Side-chain changes in a minibinder against an archaeal HAD family hydrolase

The target is a HAD family hydrolase from Candidatus Bathyarchaeota archaeon.

Target sequence: MPRMIRWRIDLMDAIVVDIDDTIIDTERRRHAAWCRVLGREIPRQEVESQGSWEILRKYAFSNRKVWEKFWMLTLCIEEGGVDLIELDRPIPHASKVLQNWSKNYKLIYLTGRTENMRQLTLDELGKFGFPTHKADLEMFTLNDWMNYFSSQSSAVETRSMLFSKILKRYNVIRVVDDYPDFFAAYRKHPVPDKVGMLRKNRFSPQDYLANGATRVVENWIQLSVQ

Starting binder sequence: MTKEEKLERAEREFRRFMASGGDQGRFEDLFMAVVATGVDNSAVALYRASRRLERNAGDPEKRAEILREFGEIFREFEAEFEAM

The two are predicted to dock like this:
């Protein structure tokens, strides 16, 4: 089939995976960061069940200075934020599933973490047994975050741009993400398997499906293939 | 903005910051100019140096030392950005 052999027809198959709260549980780090910037203890369930904007509104009355301090810590711009990375935990079974996928697919991490965290993120992934050697890591810039701190839709646009760049290089057959809004970025593209990793304390399966997820799973065991 | 315009903005804000003796308002302008270039490691290094500058507000000798560090960080930024 000579006419079927084109430059783009032979793109390597790839799987795109989000990091935070998809394969790495960052709730403890976010909780510690909130307690530090607020100067008080808040219940862990607040961080578990709500987004950062909701916490800011509830406990800091949408104070911009508190918002900036929180992100300076969690994006490890403030040096004290680096120590908080030790609070992260791997999400159960994710590393085994990704190691198995990496045998036959290019693995690409797509994250809202910013480029200054690149080596810290690679180290954390390696520490938790995630594939890193032949995987790509696609990150936001600080400019992306500084321009869009007040709007989730701006993060969706940035994610869509980065995802489009990946699609120029790879045949993406699956994307996995815990955040329903990002499926609006993914639904613009013909990826056959758009998997919502359910955050049951915060979202419902319909939150993902309404934004274009093709299915929703509750845990990484449900993505295991023997 | 072009690559040259971004660099010119960052260089202008750096000169203003240094001429001010490390004024916090001038740092914010410098920080945002460097952030706009996408050289995030340099933006972080400048931010952390500014925090040390604030912590040493009462020590002129230490402040002078930190301001020289700003010069080193900015030179590394320029080299990295131009190589992009």
């Amino acid at each position: 089939m000579p006419r079927m052999i084109r430059w783009r027809i032979d793109l390597m198959d790839a799987i795109v995976v989000d990091i935070d709260d998809t394969i790495i549980d960052t709730e403890r780090r976010r909780h510690a960061a909130w307690c530090r910037v607020l100067g008080r203890e808040i219940p862990r369930q607040e961080v578990e069940s709500q987004g950062s904007w909701e916490i800011l509104r509830k406990y800091a009355f949408s104070n911009r200075k508190v918002w900036e301090k929180f992100w300076m810590l969690t994006l490890c711009i403030e040096e004290g934020g680096v120590d908080l990375i030790e609070l992260d935990r791997p999400i159960p079974h994710a590393s085994k599933v990704l190691q198995n996928w990496s045998k036959n697919y290019k693995l690409i991490y797509l994250t809202g973490r910013t480029e200054n965290m690149r080596q810290l993120t690679l180290d954390e992934l390696g520490k938790f047994g995630f594939p890193t050697h032949k995987a790509d890591l696609e990150m936001f810039t600080l400019n992306d975050w500084m321009n869009y701190f007040s709007s989730q839709s701006s993060a969706v646009e940035t994610r869509s741009m980065l995802f489009s760049k990946i699609l120029k290089r790879y045949n993406v057959i699956r994307v996995v993400d815990d955040y329903p809004d990002f499926f609006a970025a993914y639904r613009k593209h013909p990826v056959p398997d758009k998997v919502g990793m359910l955050r049951k304390n915060r979202f419902s399966p319909q939150d993902y499906l309404a934004n274009g997820a093709t299915r929703v799973v509750e845990n990484w065991i449900q993505l295991s293939v023997q | 903005m072009t690559k040259e315009e971004k660099l010119e903005r960052a260089e202008r804000e750096f000169r203003r910051f240094m001429a001010s003796g490390g004024d916090q308002g001038r740092f914010e302008d410098l920080f945002m100019a460097v952030v706009a270039t996408g050289v995030d490691n340099s933006a972080v290094a400048l931010y952390r140096a500014s925090r040390r500058l604030e912590r040493n507000a009462g020590d002129p000798e230490k402040r002078a030392e930190i301001l020289r560090e700003f010069g080193e960080i900015f030179r590394e930024f320029e080299a990295e950005f131009e190589a992009m």

All structures and outcomes described here come from computation, and none reflects a measured affinity.

The first design introduces D40F, N41T, A43Q and Y47L into the binder's third helix. Asp40 lies against target Glu115, Asn116, Thr141 and Leu142, hydrogen bonding to the Leu142 backbone, and Tyr47 meets target Met72 and Ile77 and hydrogen bonds to Glu78. Asn41 and Ala43 only graze the target. Predicted binding is much weaker, with no dependable placement of the binder. Phenylalanine and leucine side chains cannot form the original hydrogen bonds, which may contribute.

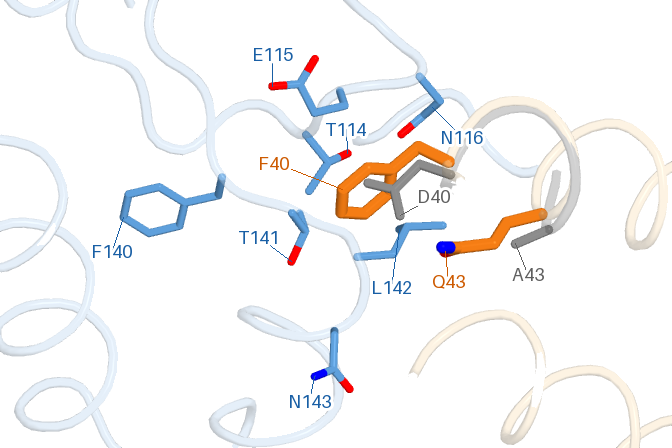
D40F and A43Q overlaid on the earlier pose near target Glu115, Asn116 and Leu142, with old side chains gray, new ones orange and target residues blue. In every panel, a dashed line is a polar contact in that particular model; the text goes by what most predictions agree on, which may be fewer bonds.

The next design, again made from the starting sequence, combines F31A, D40S and Y47T. Phe31, in the second helix, brushes target Met72 and Met146, while Asp40 and Tyr47 hold their original contacts. The result is far inferior by the score, and its binding mode is unresolved. All three side chains shrink, so lost packing is a plausible cause.

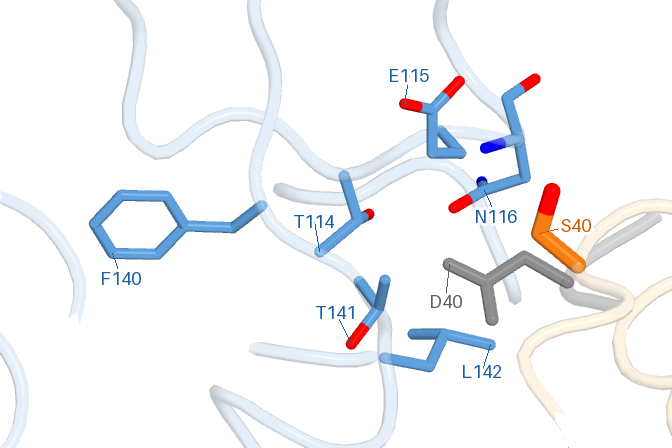
D40S overlaid on the earlier pose beside target Glu115, Asn116, Thr141 and Leu142.

F31Q, D40E, N41R and R48S follow. Besides Phe31 and Asp40, they replace Asn41, which skims target Glu115 and Asn116, and Arg48, which hydrogen bonds to the backbone of target Cys76 and Ile77 and rests on Glu79. The predicted effect is strongly negative, leaving no reliable complex. Serine is probably too short to reach that target loop, though its effect is not isolated.

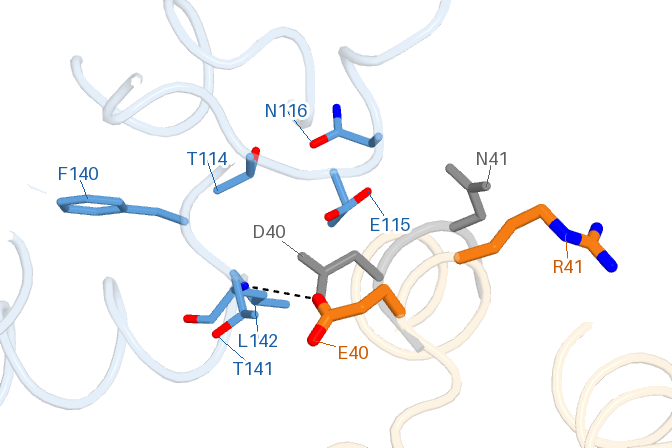
D40E and N41R near target Glu115, Asn116 and Leu142.

Another design makes R26L, E28W and M32Q in the second helix and A43F in the third. Arg26 and Glu28 have no lasting target contact, Met32 leans on target Met146, and Ala43 just reaches target Leu142. The modelled interface improves, and this becomes the best design so far. Trp28 now lies against target Glu68 and Met146, and Phe43 against target Ile77, Asn116 and Leu142. Gln32 keeps the methionine's contact, Leu26 stays clear, and Asp40 trades its hydrogen bond to target Leu142 for one between its backbone and that of Asn116. The aromatic rings probably help by covering nonpolar surface, although the four mutations share the credit.

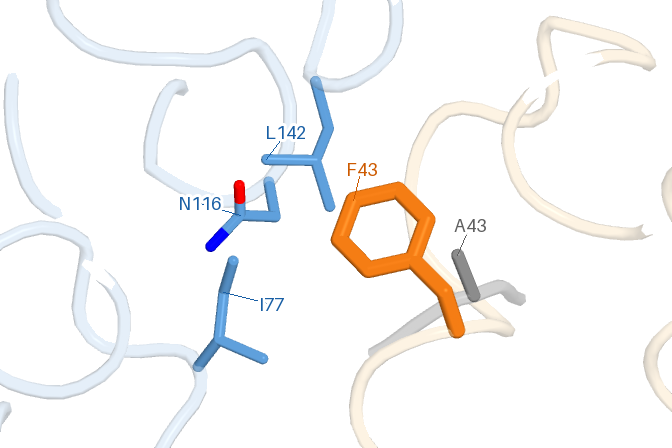
A43F beside target Ile77, Asn116 and Leu142.

On this background come W28F, F31M and D40Y. Trp28 touches target Glu68 and Met146, Phe31 now meets target Met72 and Leu142, and Asp40 sits by target Asn116 and the similarly charged Glu115. Predicted binding is far weaker, and the binder finds no convincing position. A smaller ring at 28 or a bulky one at 40 could outweigh any relief of charge repulsion.

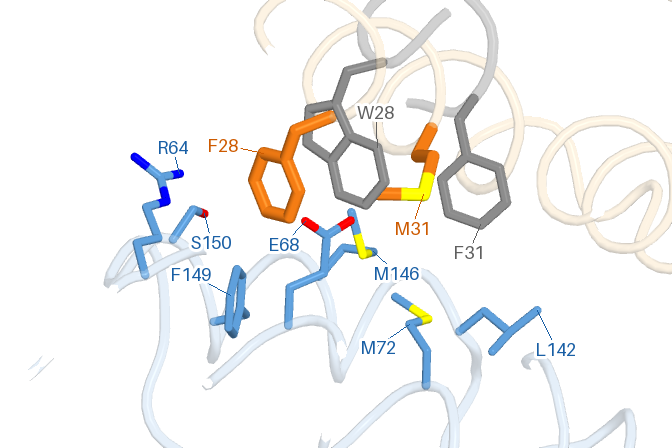
W28F and F31M near target Glu68, Met72, Leu142 and Met146.

The next design applies F31A, F43L, Y47M and R48D to the best design so far. The three aromatic residues together cover target Met72, Ile77 and Leu142, and Arg48 binds the backbone of the target's Cys76–Ile77 segment. The modelled interface deteriorates sharply, with no trustworthy arrangement remaining. Removing the rings likely thins the hydrophobic contact, while Asp48 would bring negative charge toward target Glu78 and Glu79.

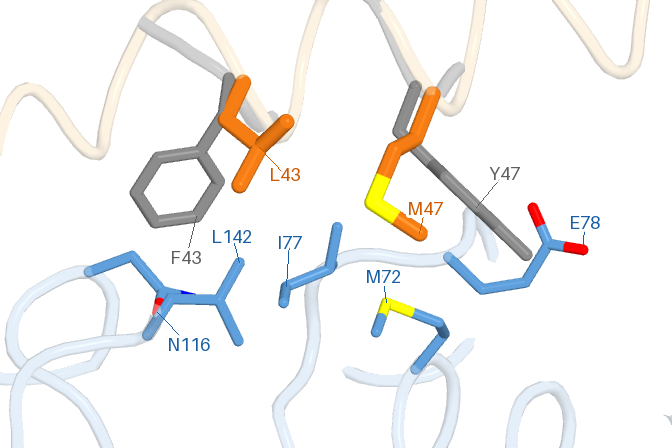
Y47M and F43L overlaid on the earlier pose near target Met72, Ile77, Glu78 and Leu142.

V35T, N41R, R48F and R51E are tested together. Val35 contacts target Leu142 and Asn143, Asn41 grazes target Asn116, and Arg48 holds the same target loop. Arg51 forms a salt bridge with target Glu78, though it also lies near the positive Lys69. By the score this design is much inferior, and its docking is uncertain. Both arginines facing the acidic loop are gone, and Glu51 may repel its former partner.

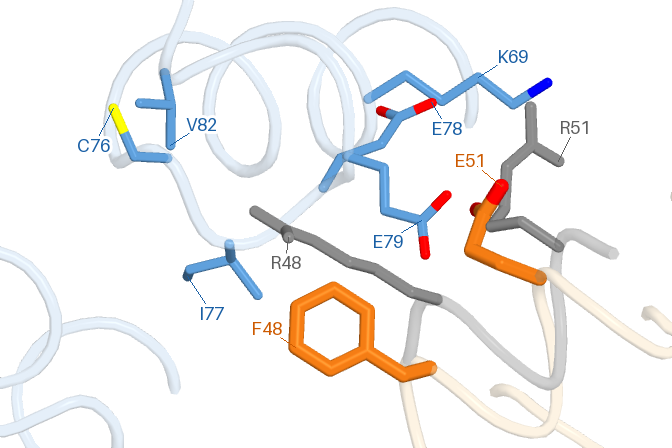
R48F and R51E beside target Lys69, Ile77, Glu78 and Glu79.

A further design carries D40N, V44I, R48Y and R51Y, all in the third helix. Asp40 adjoins target Glu115 and Asn116, Val44 rests on target Ile77 and Asn116, and the arginines engage the loop from Cys76 to Glu79. Here the predicted effect is heavily negative, and no clear binding mode emerges. The first two mutations are conservative, so suspicion falls on the tyrosines, which cannot supply positive charge.

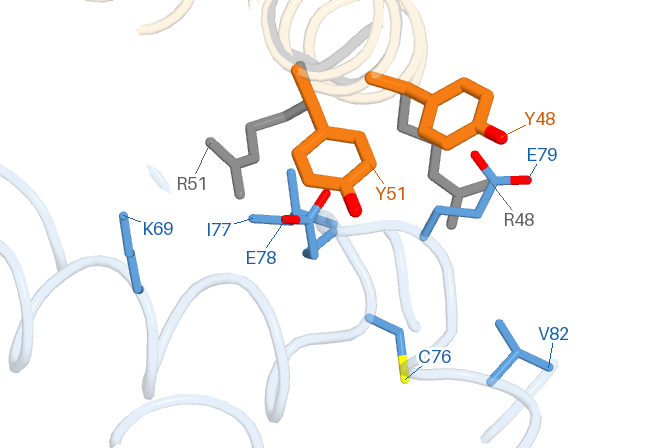
R48Y and R51Y overlaid on the earlier pose near target Ile77, Glu78 and Glu79.

The single mutation E80A alters a residue in the binder's fourth helix with no persistent target contact. Predicted binding is much weaker. Ala80 also stays clear of the target, but Phe31 loses target Met72, Asp40 loses its packing with target Glu115 and its backbone bond to Asn116, and Tyr47 gains a hydrogen bond to target Glu68. These contacts do not explain why so remote a mutation matters.

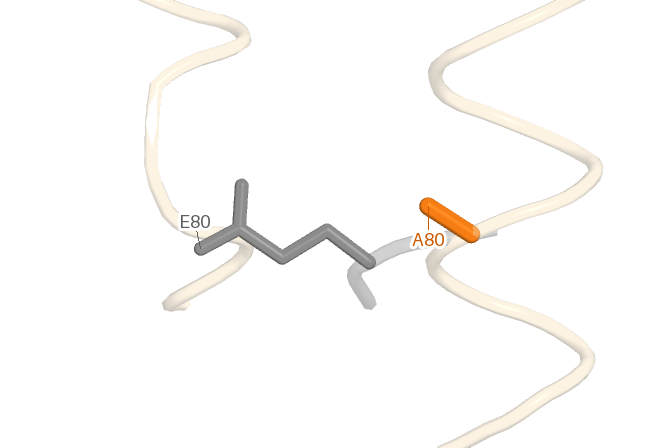
E80A, with no target residue close enough to be drawn.

Next, V35A, A36E and G38S change the second helix and the loop after it. Val35 sits against target Leu142 and Asn143, Ala36 lightly touches Asn143, and Gly38 has no regular partner. The design is superior by the score and replaces the best design so far. Ala35 retains Asn143, Glu36 only brushes it, and Ser38 stays off the target. Elsewhere, Trp28 gains target Phe149, Phe43 gains target Met146, and Asp40 shifts from target Glu115 toward Leu142. A smaller residue at 35 may let the helices settle more favorably, but its contribution is not separated from the others.

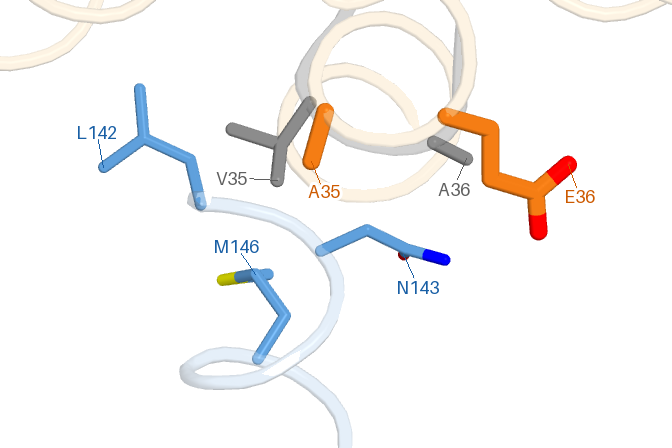
V35A and A36E near target Leu142, Asn143 and Met146.

F31W, A35P and E36Q are then added. Phe31 at this point contacts target Met72 and Met146, while Ala35 and, faintly, Glu36 meet target Asn143. The modelled interface deteriorates badly, and the binder's position becomes indeterminate. Proline may distort the second helix, and tryptophan may be too large for position 31.

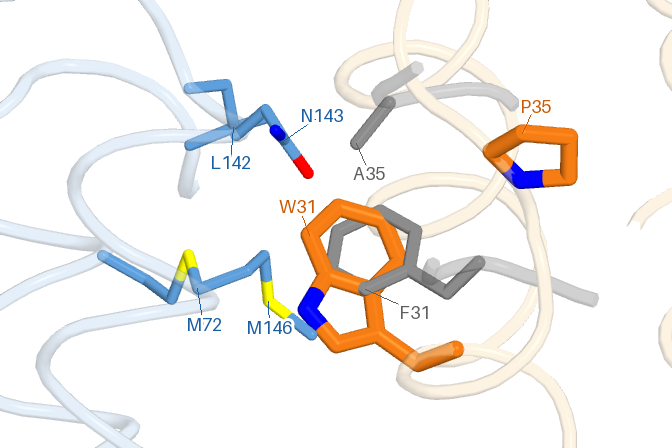
F31W and A35P among target Met72, Leu142, Asn143 and Met146.

F31L alone replaces the same ring lying against target Met72 and Met146. Predicted binding is stronger, and the mutation is carried forward. Leu31 keeps Met146, while binder Phe43 takes up the contact with Met72. Leucine seems to preserve hydrophobic packing while making room for the neighboring ring. Alanine, glutamine, methionine and tryptophan appeared here only alongside other mutations, so they cannot be compared directly.

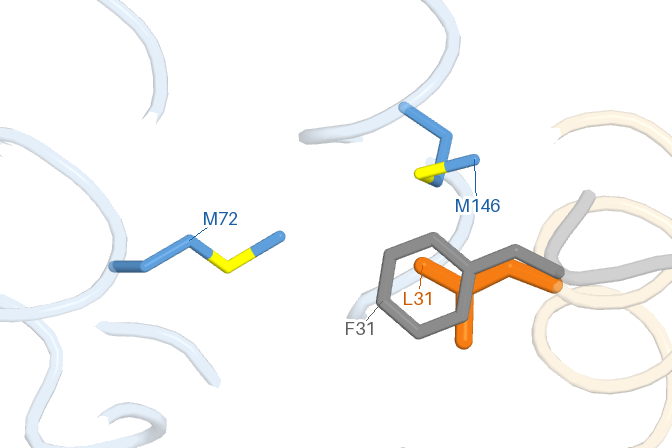
F31L beside target Met72 and Met146.

With Leu31 in place, A35L enlarges a side chain that now touches target Leu142 and Asn143. The predicted effect is strongly negative. Leu35 additionally reaches target Met146, but the binder shifts: Ser38 and Asp40 meet target Thr141, and Trp28 loses target Glu68, Trp145 and Met146. Leucine probably acts as a wedge, gaining local contact at the tryptophan's expense.

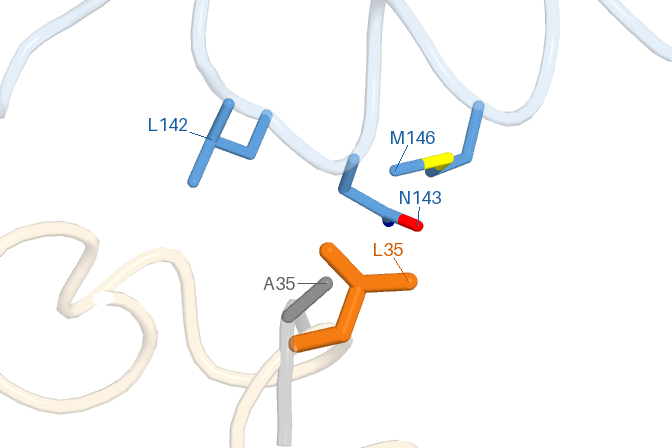
A35L next to target Leu142, Asn143 and Met146.

Returning to the best design so far, another design combines W28R, A35L, E36R and R48G. Trp28 spans target Glu68, Trp145, Met146 and Phe149, Ala35 and Glu36 face target Asn143, and Arg48 engages the target's Ile77 backbone and Glu79. It proves far inferior by the score, without a credible bound arrangement. A35L is unfavorable by itself, and losing the tryptophan and arginine contacts may compound the problem.

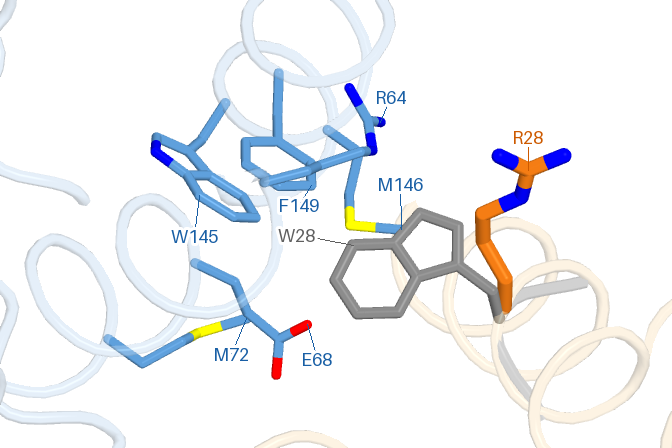
W28R overlaid on the earlier pose near target Glu68, Trp145, Met146 and Phe149.

W28I, D40Q, Y47N and R48H also alter Trp28 and Arg48, together with Asp40, which meets target Asn116 and Leu142, and Tyr47, which hydrogen bonds to target Glu68 and covers Met72, Ile77 and Glu78. Predicted binding is much weaker, and the complex is poorly defined. The shorter side chains at 28, 47 and 48 probably cannot span the same surfaces.

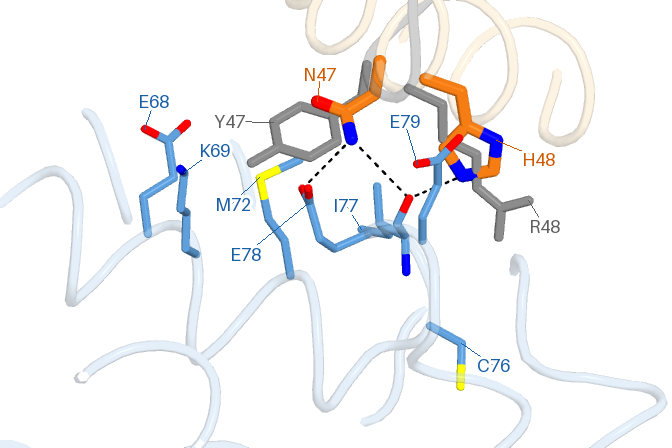
Y47N and R48H near target Glu68, Met72, Ile77, Glu78 and Glu79.

The best design overall carries R26L, E28W, F31L, M32Q, V35A, A36E, G38S and A43F. It is far superior to the start by the score, and its interface is modelled with confidence.

Final binder sequence: MTKEEKLERAEREFRRFMASGGDQGLFWDLLQAVAETSVDNSFVALYRASRRLERNAGDPEKRAEILREFGEIFREFEAEFEAM

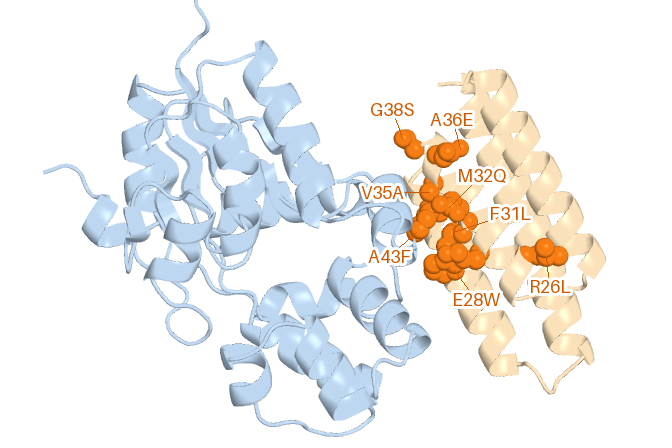
The final complex, with the target pale blue, the binder pale orange and side chains that differ from the start as orange spheres.

Against this target, the predictions favor broad aromatic side chains on the binder's second and third helices: Trp28 over target Trp145, Met146 and Phe149, Phe43 among target Met72, Ile77, Leu142 and Met146, and Tyr47 over target Met72 and Ile77 with a hydrogen bond to Glu68. Binder position 31 is predicted to do better with leucine than phenylalanine, and position 35, facing target Leu142 and Asn143, with alanine than leucine.

Around this core, the favored design keeps Arg48 and Arg51 against the target's acidic loop, Asp40 by target Asn116 and Leu142, and Glu54 in a salt bridge with target Lys65. Every design replacing Asp40, Tyr47, Arg48 or Arg51 is predicted to bind much more weakly, though none of these replacements was tested alone. The predictions argue against shrinking the aromatic anchors, removing positive charge opposite the acidic loop or adding bulk at 35, and they favor retaining binder Glu80 despite its distance from the interface.